How does a small protein hold on to a surface where greasy side chains, charged groups and the backbone of a β-strand lie side by side? Nonpolar patches favor burial, but every polar group covered along with them gives up water and needs a new partner. That was the problem posed by our target, a DUF424 domain-containing protein from unclassified archaea. All the structures here were generated computationally, and the effects on binding were predicted from them rather than measured.

The target sequence was: MHGLRRQVPHKNMIFSKTHKSGNELLLSACDSSLIGSKLTNGEGGVIEVSENFYGNTETTPEQLLILIRSATIVNLLGQETIKAAAENKICTPENIITIQGVPHAQIFRIF

The starting design, a 90-residue minibinder, was: MKKRRLFYLKYYDKDGNRVVVGIDVEKNEDEDDEEFEKRVKHYEEILREIDESFVPLSEEYDINDPESQIKLFKKFKKKIKELAKKRRKR

Modelled complex:
């Protein structure tokens, strides 16, 4: 694995999935390269980056923004996913935490 | 892009890790600027009253479980409604 800052040459692909529960619509999205990974969550434990939760639907940054605008809960994981959201002011540095070097953000959207 | 105001709630998850939740209040299509600013101030005041007692919900939070996040959001909305009710007529 080589290149500038270990940029993943593997695309700017984002996977996403929509979860519905009553009137709530959760959009989960992550970098496709993270699916199946296990991340250590500080003092807590191991987080599996699950395809069941983050999905396997390839999502462009533009499509991601459309999905976010219809969601009430937004869960974002990964550098490319967070970059797309942050560049469009969906999240900010104060909203972003890091799990084993991977950025993550949660957003509740109120209409 | 529409006007938005982003607020932050800070709490701890079930494992003691600090978690930040963004609260995105976005201007609606049928809302003028004055109405939006009133709604923003309303939520700003409510969020200042939310305290660490909201944090006990973090014991049910799981980053990979959509039900835990949906549960947290429903409890958050319930708390917001309760605080808004107390502030009505002020």
């Amino acid at each position: 694995m080589h290149g500038l800052r270990r940029q993943v040459p593997h695309k700017n692909m984002i996977f996403s999935k929509t979860h519905k529960s009553g009137n709530e619509l959760l959009l989960s999205a992550c970098d496709s390269s993270l699916i199946g990974s296990k991340l250590t969550n500080g003092e807590g434990g191991v987080i599996e980056v699950s395809e069941n939760f983050y999905g396997n639907t390839e999502t462009t940054p533009e499509q991601l923004l459309i999905l976010i605008r219809s969601a009430t809960i937004v869960n974002l994981l990964g550098q490319e996913t967070i970059k797309a959201a942050a560049e469009n002011k969906i999240c900010t540095p104060e909203n972003i935490i890091t799990i084993q070097g991977v950025p993550h953000a949660q957003i509740f959207r109120i209409f | 892009m529409k006007k938005r105001r982003l607020f932050y709630l800070k709490y701890y998850d079930k494992d003691g890790n600090r978690v930040v939740v963004g609260i995105d209040v976005e201007k609606n299509e049928d809302e003028d600027d004055e109405e939006f600013e009133k709604r923003v101030k309303h939520y700003e005041e409510i969020l200042r009253e939310i305290d660490e007692s909201f944090v006990p919900l973090s014991e049910e939070y799981d980053i990979n479980d959509p039900e835990s996040q949906i549960k947290l959001f429903k409890k958050f909305k319930k708390k917001i409604k309760e605080l808004a009710k107390k502030r009505r007529k002020r």

In the starting model, the binder's second strand paired with a target strand, using the backbone of G22 and D24 to hydrogen-bond with target Q106, F108 and I110. The binder's second helix lay across target E24, L26, I73 and F108, and the loop before it reached target I47 and H104. Each variant was made from the best design so far, the current lead, and compared with it.

The first variant combined N17I and F73L, and it underperformed the starting design in silico by a wide margin. On the binder's second strand, N17 had hydrogen-bonded to the backbone of target N41 and E43. Isoleucine still touched N41, but its side chain cannot form such bonds. In the second helix, leucine kept the same target neighbors as phenylalanine, so the lost hydrogen bonds seemed the likelier cause.

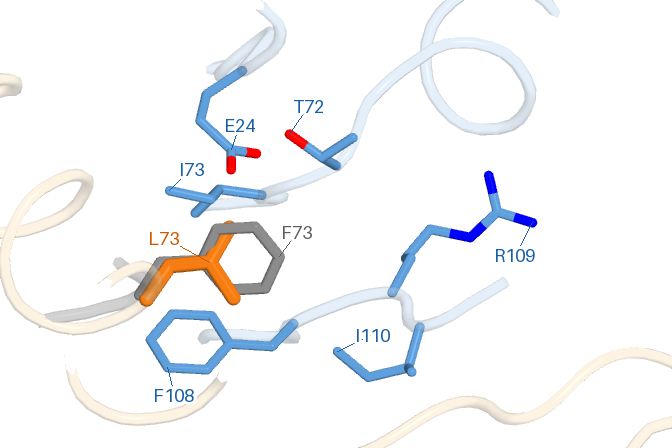
Binder F73L beside target E24, T72, I73 and F108, with the old side chain gray, the new one orange and target residues blue. The close-ups each come from a single predicted structure, whose polar contacts are dashed; the discussion ignores those that don't recur across predictions.

Together, D15K, N17Q, I63L and F76Y were computed to be unfavorable. Glutamine kept the amide of binder N17 but set it one carbon farther out, and the bonds to the target backbone disappeared again. The other mutations largely preserved their contacts. Side-chain reach at position 17 may therefore have mattered, although four simultaneous changes left that open.

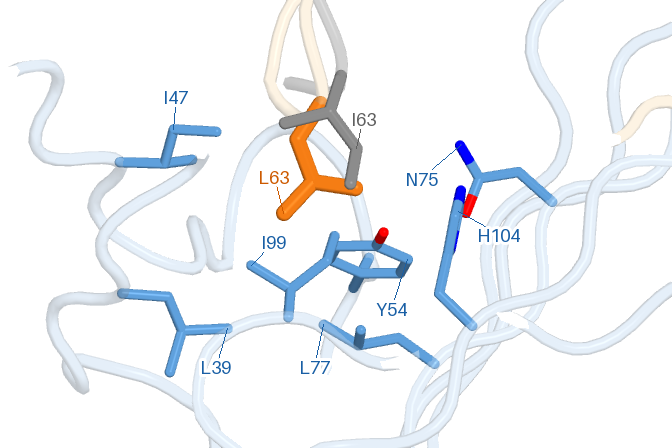
Binder I63L among target I47, Y54, N75 and H104.

Next came G22N, I23M, I63L and N64Y, a set that was expected to hurt. The new binder N22 reached target N95 and I107, while M23 left target F108 and touched F111. Just along the strand, binder D24 lost its backbone bonds to target F108 and I110, suggesting that the added bulk had disturbed the pairing. In the loop, L63 and Y64 also exchanged their old contacts for new ones.

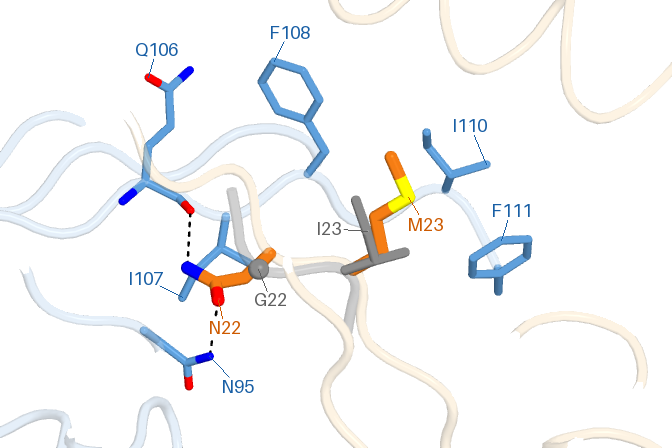
Binder G22N and I23M with target N95, I107, F108, I110 and F111.

A variant carrying R18I, V20T, I23M and Y61F underperformed in silico. Binder I18 gained contact with target I97, but T20 lost target N95, and M23 again let go of target F108. Removing the hydroxyl from loop residue Y61 also removed its hydrogen bond to target Q106. Several small losses may have outweighed the new nonpolar contact.

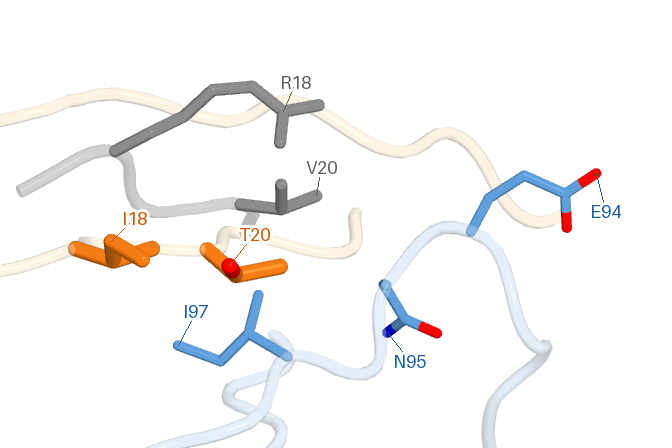
Binder V20T and R18I near target E94, N95 and I97.

The combination of Y11H, D24A, Y61M and F73L was computed to be unfavorable. Alanine at binder position 24 preserved the strand pairing but gave up a salt bridge to target R109. Binder M61 only grazed target Q106, L73 lost target T72, and position 11 had no steady contact before or after. With the losses so scattered, none could be singled out.

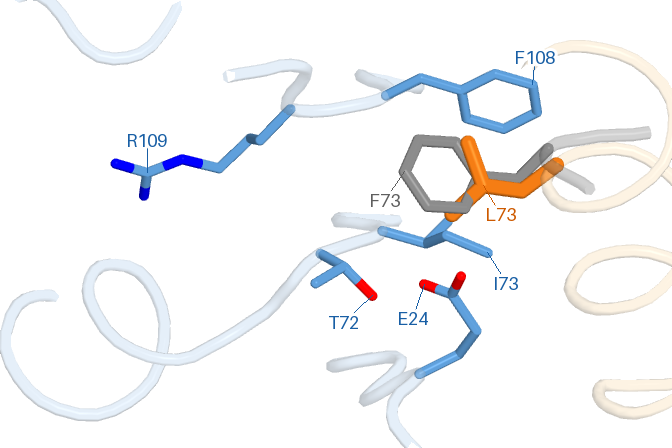
Binder F73L against target E24, T72, I73 and F108.

Y11Q paired with N28D was expected to hurt. Neither side chain at position 11, on the binder's first strand, engaged the target steadily, and loop residue 28 lost only a glancing touch with target F111. The contacts did not explain this result.

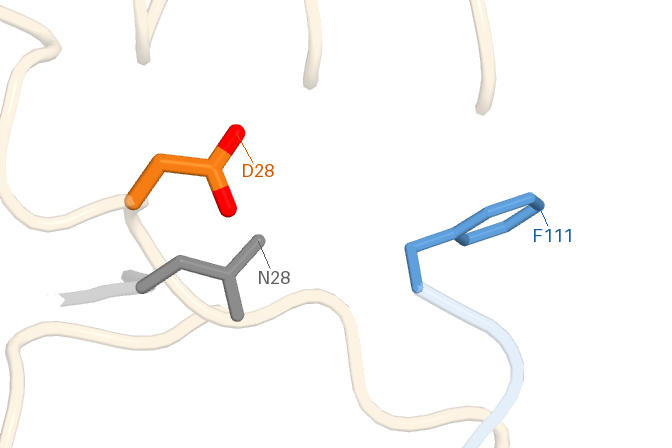
Binder N28D near target F111.

With Y43L and F76Y, the design underperformed in silico. Y43, on the binder's first helix, had rested against target I110, and the smaller leucine made no steady contact. Binder Y76 stayed on target F108 but brought a hydroxyl into a nonpolar neighborhood. Either change could have been costly, and the starting design remained the current lead.

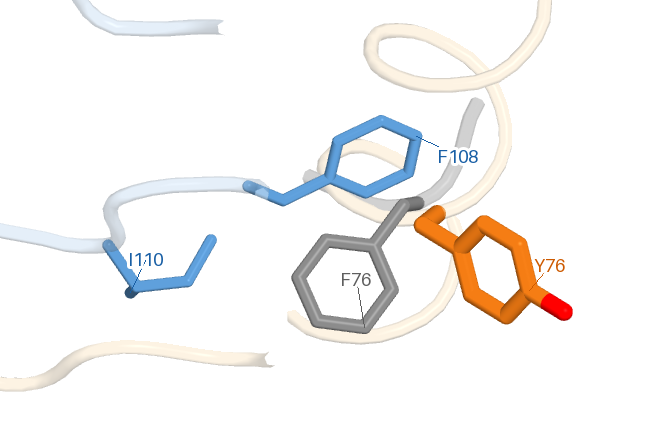
Binder F76Y beside target F108 and I110.

Then came V19M and N64S, which together outperformed the current lead in silico. On the binder's second strand, V19 had only brushed target Q106, whereas the longer, flexible methionine settled against target I97. In the loop, serine gave up the hydrogen bond from N64 to the backbone of target E48. Elsewhere, binder Y11 gained a hydrogen bond to target Q106, and binder V21 reached target I107. Better packing around the strand was a plausible explanation, though neither mutation was tested alone. Both were carried forward.

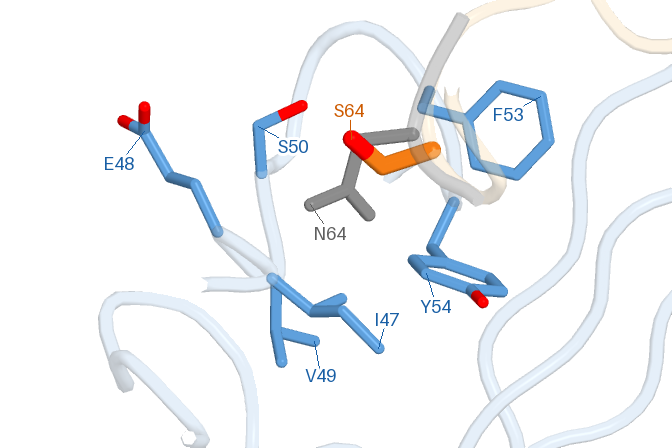
Binder N64S alongside target I47, E48 and F53.

On that background, G22V and E26R were computed to be strongly unfavorable. Binder E26 had formed salt bridges with target R69 and R109, and arginine replaced that attraction with a positive charge close to R109. Binder V22 kept its backbone bonds and touched target N95 and I107, but binder D24 lost its bond to target I110. Charge repulsion and a disturbed strand probably both contributed.

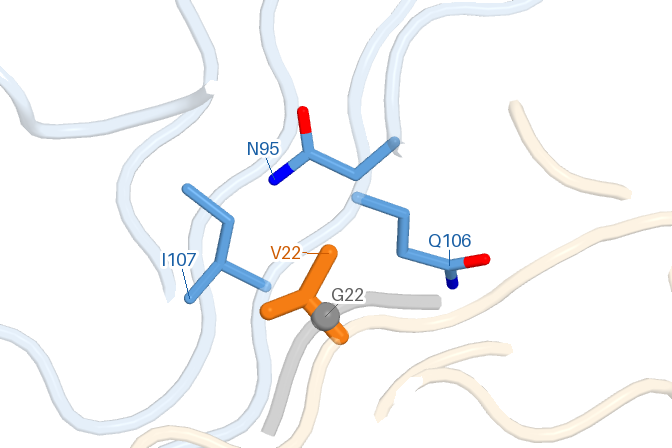
Binder G22V next to target N95, Q106 and I107.

The pair I23V and F76P was expected to hurt considerably. Binder V23 still touched target F108, but proline lost the contact that the ring of F76 had made with that same residue. Binder L72 also came away from target F108, and binder F73 from target E24 and T72. Proline lacks the backbone NH that a helix relies on, so distortion of the second helix was a reasonable inference.

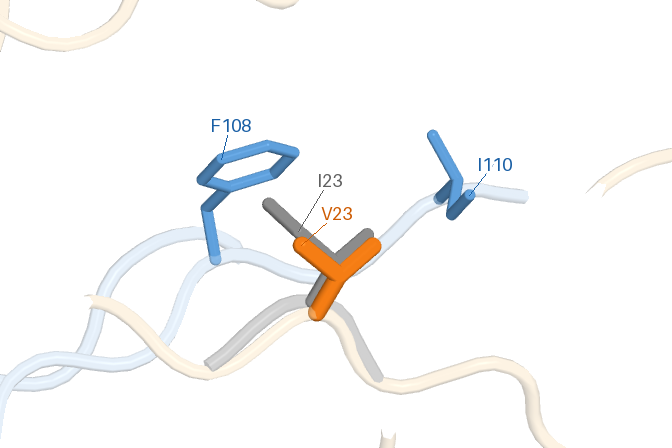
Binder I23V with target F108 and I110.

Y11L, N17Y, G22Y and F73I, introduced at once, underperformed severely in silico. The binder could not be placed reliably on the target, so there were no new contacts to interpret. The mutations removed side chains that had hydrogen-bonded to target Q106 and N41, and put a large ring where glycine had sat in the paired strand. Any of these changes might have contributed.

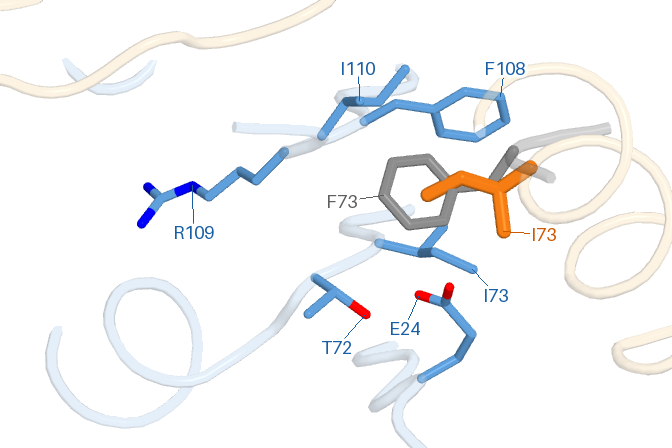
Binder F73I with target E24, I73, F108 and I110.

A variant with D13H and D65M was computed to be highly unfavorable. Binder D13 had only skimmed target N41, and histidine made no steady contact. Loop position 65 stayed at the fringe of target F53. Both mutations removed a negative charge, but the contacts offered no clear reason for so large an effect.

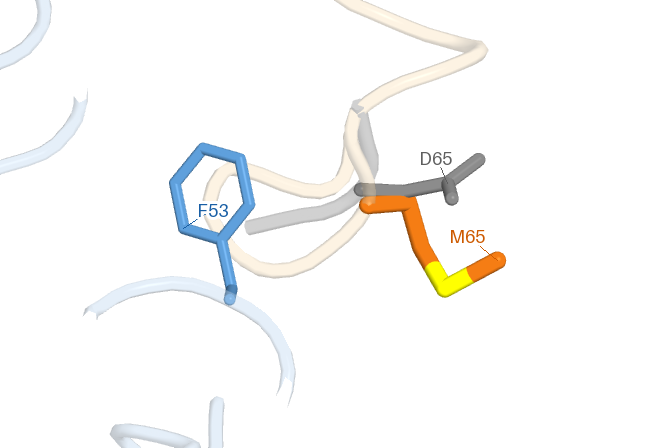
Binder D65M near target F53.

Making D15E, V20N, V21E and V25R together was expected to hurt greatly, and the model yielded no trustworthy arrangement of the complex. In the current lead, binder V20 lay against target N95 and I97, and V21 against target Q106, I107 and F108. Valine favors strands and is readily buried, so replacing three with polar or charged residues may have undermined both the strand and its packing.

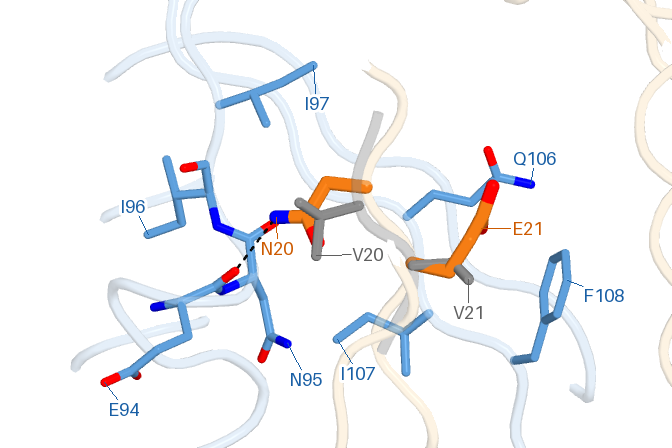
Binder V20N and V21E with target N95, I97, Q106, I107 and F108.

D15K with Q69L underperformed the current lead in silico. Binder position 15 stayed at the margin of the interface. In the second helix, Q69 had touched target L26 and F53 while hydrogen-bonding to target Q106. Leucine kept that packing and added target N75, but could not make the bond, and binder D24 also lost its backbone bond to target I110. This partly polar spot may have been better served by an amide.

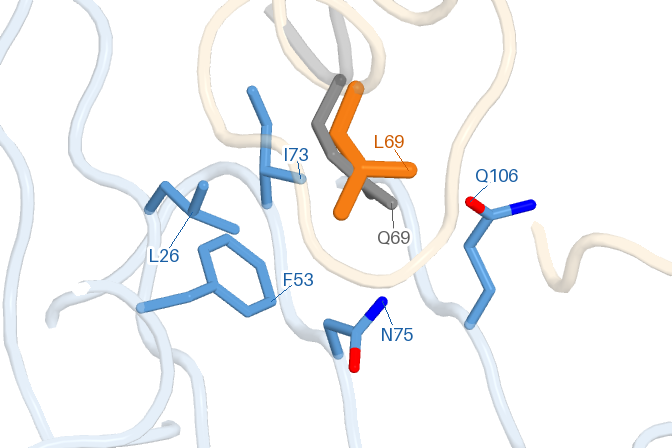
Binder Q69L among target L26, F53, N75 and Q106.

The set Y8N, D24M, I46V and F73Q was computed to be favorable, and all four mutations were kept. Binder M24 gave up the salt bridge to target R109 and the backbone bond to I110, but stayed paired with F108 and laid its side chain against target I90, I107 and R109. Binder Q73 kept contact with target I73 and F108 while adding a hydrogen bond to target E24, which phenylalanine could not offer. On the first strand, N8 touched only target E94, having lost T92 and N95, and position 46 stayed away from the target. The gain plausibly came from a better chemical match at positions 24 and 73, but no variant separated the four.

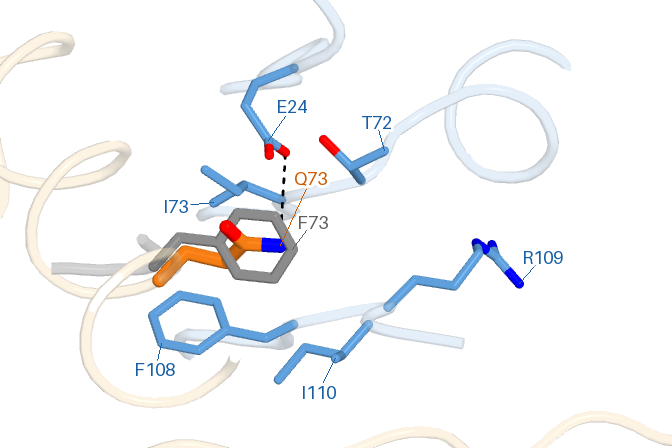
Binder F73Q beside target E24, I73 and F108.

Adding R18E and V20I to this design was expected to hurt substantially. Binder I20 kept its contacts with target N95 and I97 but lost a backbone hydrogen bond to target Q106, and binder Q69 lost its bond to Q106 as well, although binder Y61 gained one. E18 reversed a charge on the binder while only grazing target I97. A tight fit at position 20 was one possible explanation, and the charge reversal was another.

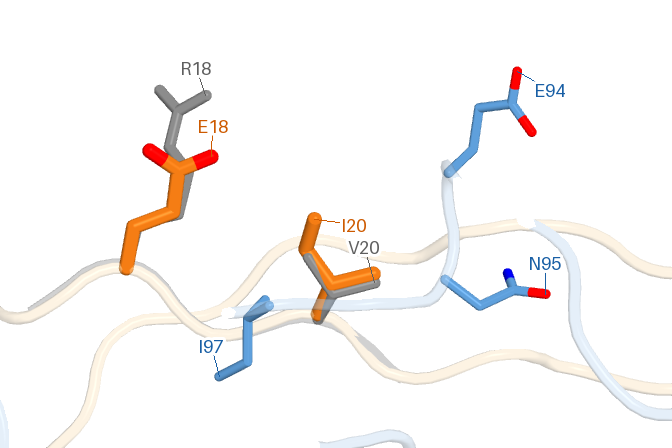
Binder V20I and R18E near target E94, N95 and I97.

The best design overall therefore carried Y8N, V19M, D24M, I46V, N64S and F73Q. It far outperformed the starting design in silico, and its interface was predicted with confidence.

Its sequence was: MKKRRLFNLKYYDKDGNRMVVGIMVEKNEDEDDEEFEKRVKHYEEVLREIDESFVPLSEEYDISDPESQIKLQKKFKKKIKELAKKRRKR

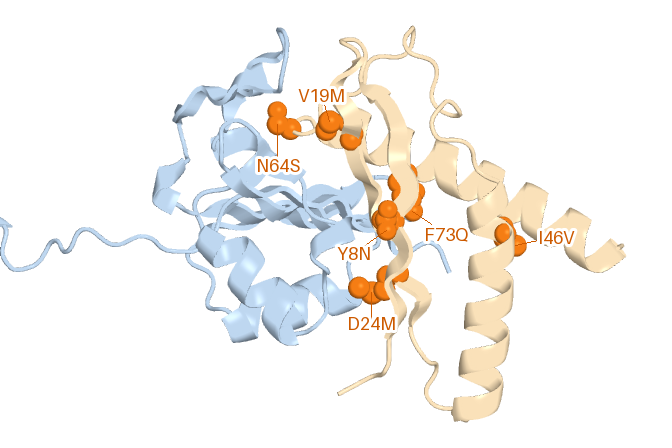
The final complex, with the target pale blue, the binder pale orange and the side chains that differ from the start as orange spheres.

So what did this target want from a binder? Since mutations always came in groups, the preferences at single positions remained inferences. The predictions favored a binder strand paired with target Q106 and F108, with glycine at 22, valines at 20 and 21, and isoleucine at 23. Flexible nonpolar side chains at binder positions 19 and 24 reached target I97, I90 and I107, while L72 and F76 on an intact binder helix covered target F108.

Around that core, the favored binder placed polar groups where they had partners: asparagine at 17 for the backbone of target N41 and E43, glutamate at 26 for target R109, tyrosine at 11 and glutamine at 69 for target Q106, and glutamine at 73 and lysine at 77 for target E24. The predictions went against variants that added bulk at binder position 22, replaced the asparagine at 17, made the strand's valines polar, set a positive charge beside target R109, or put proline into the second helix.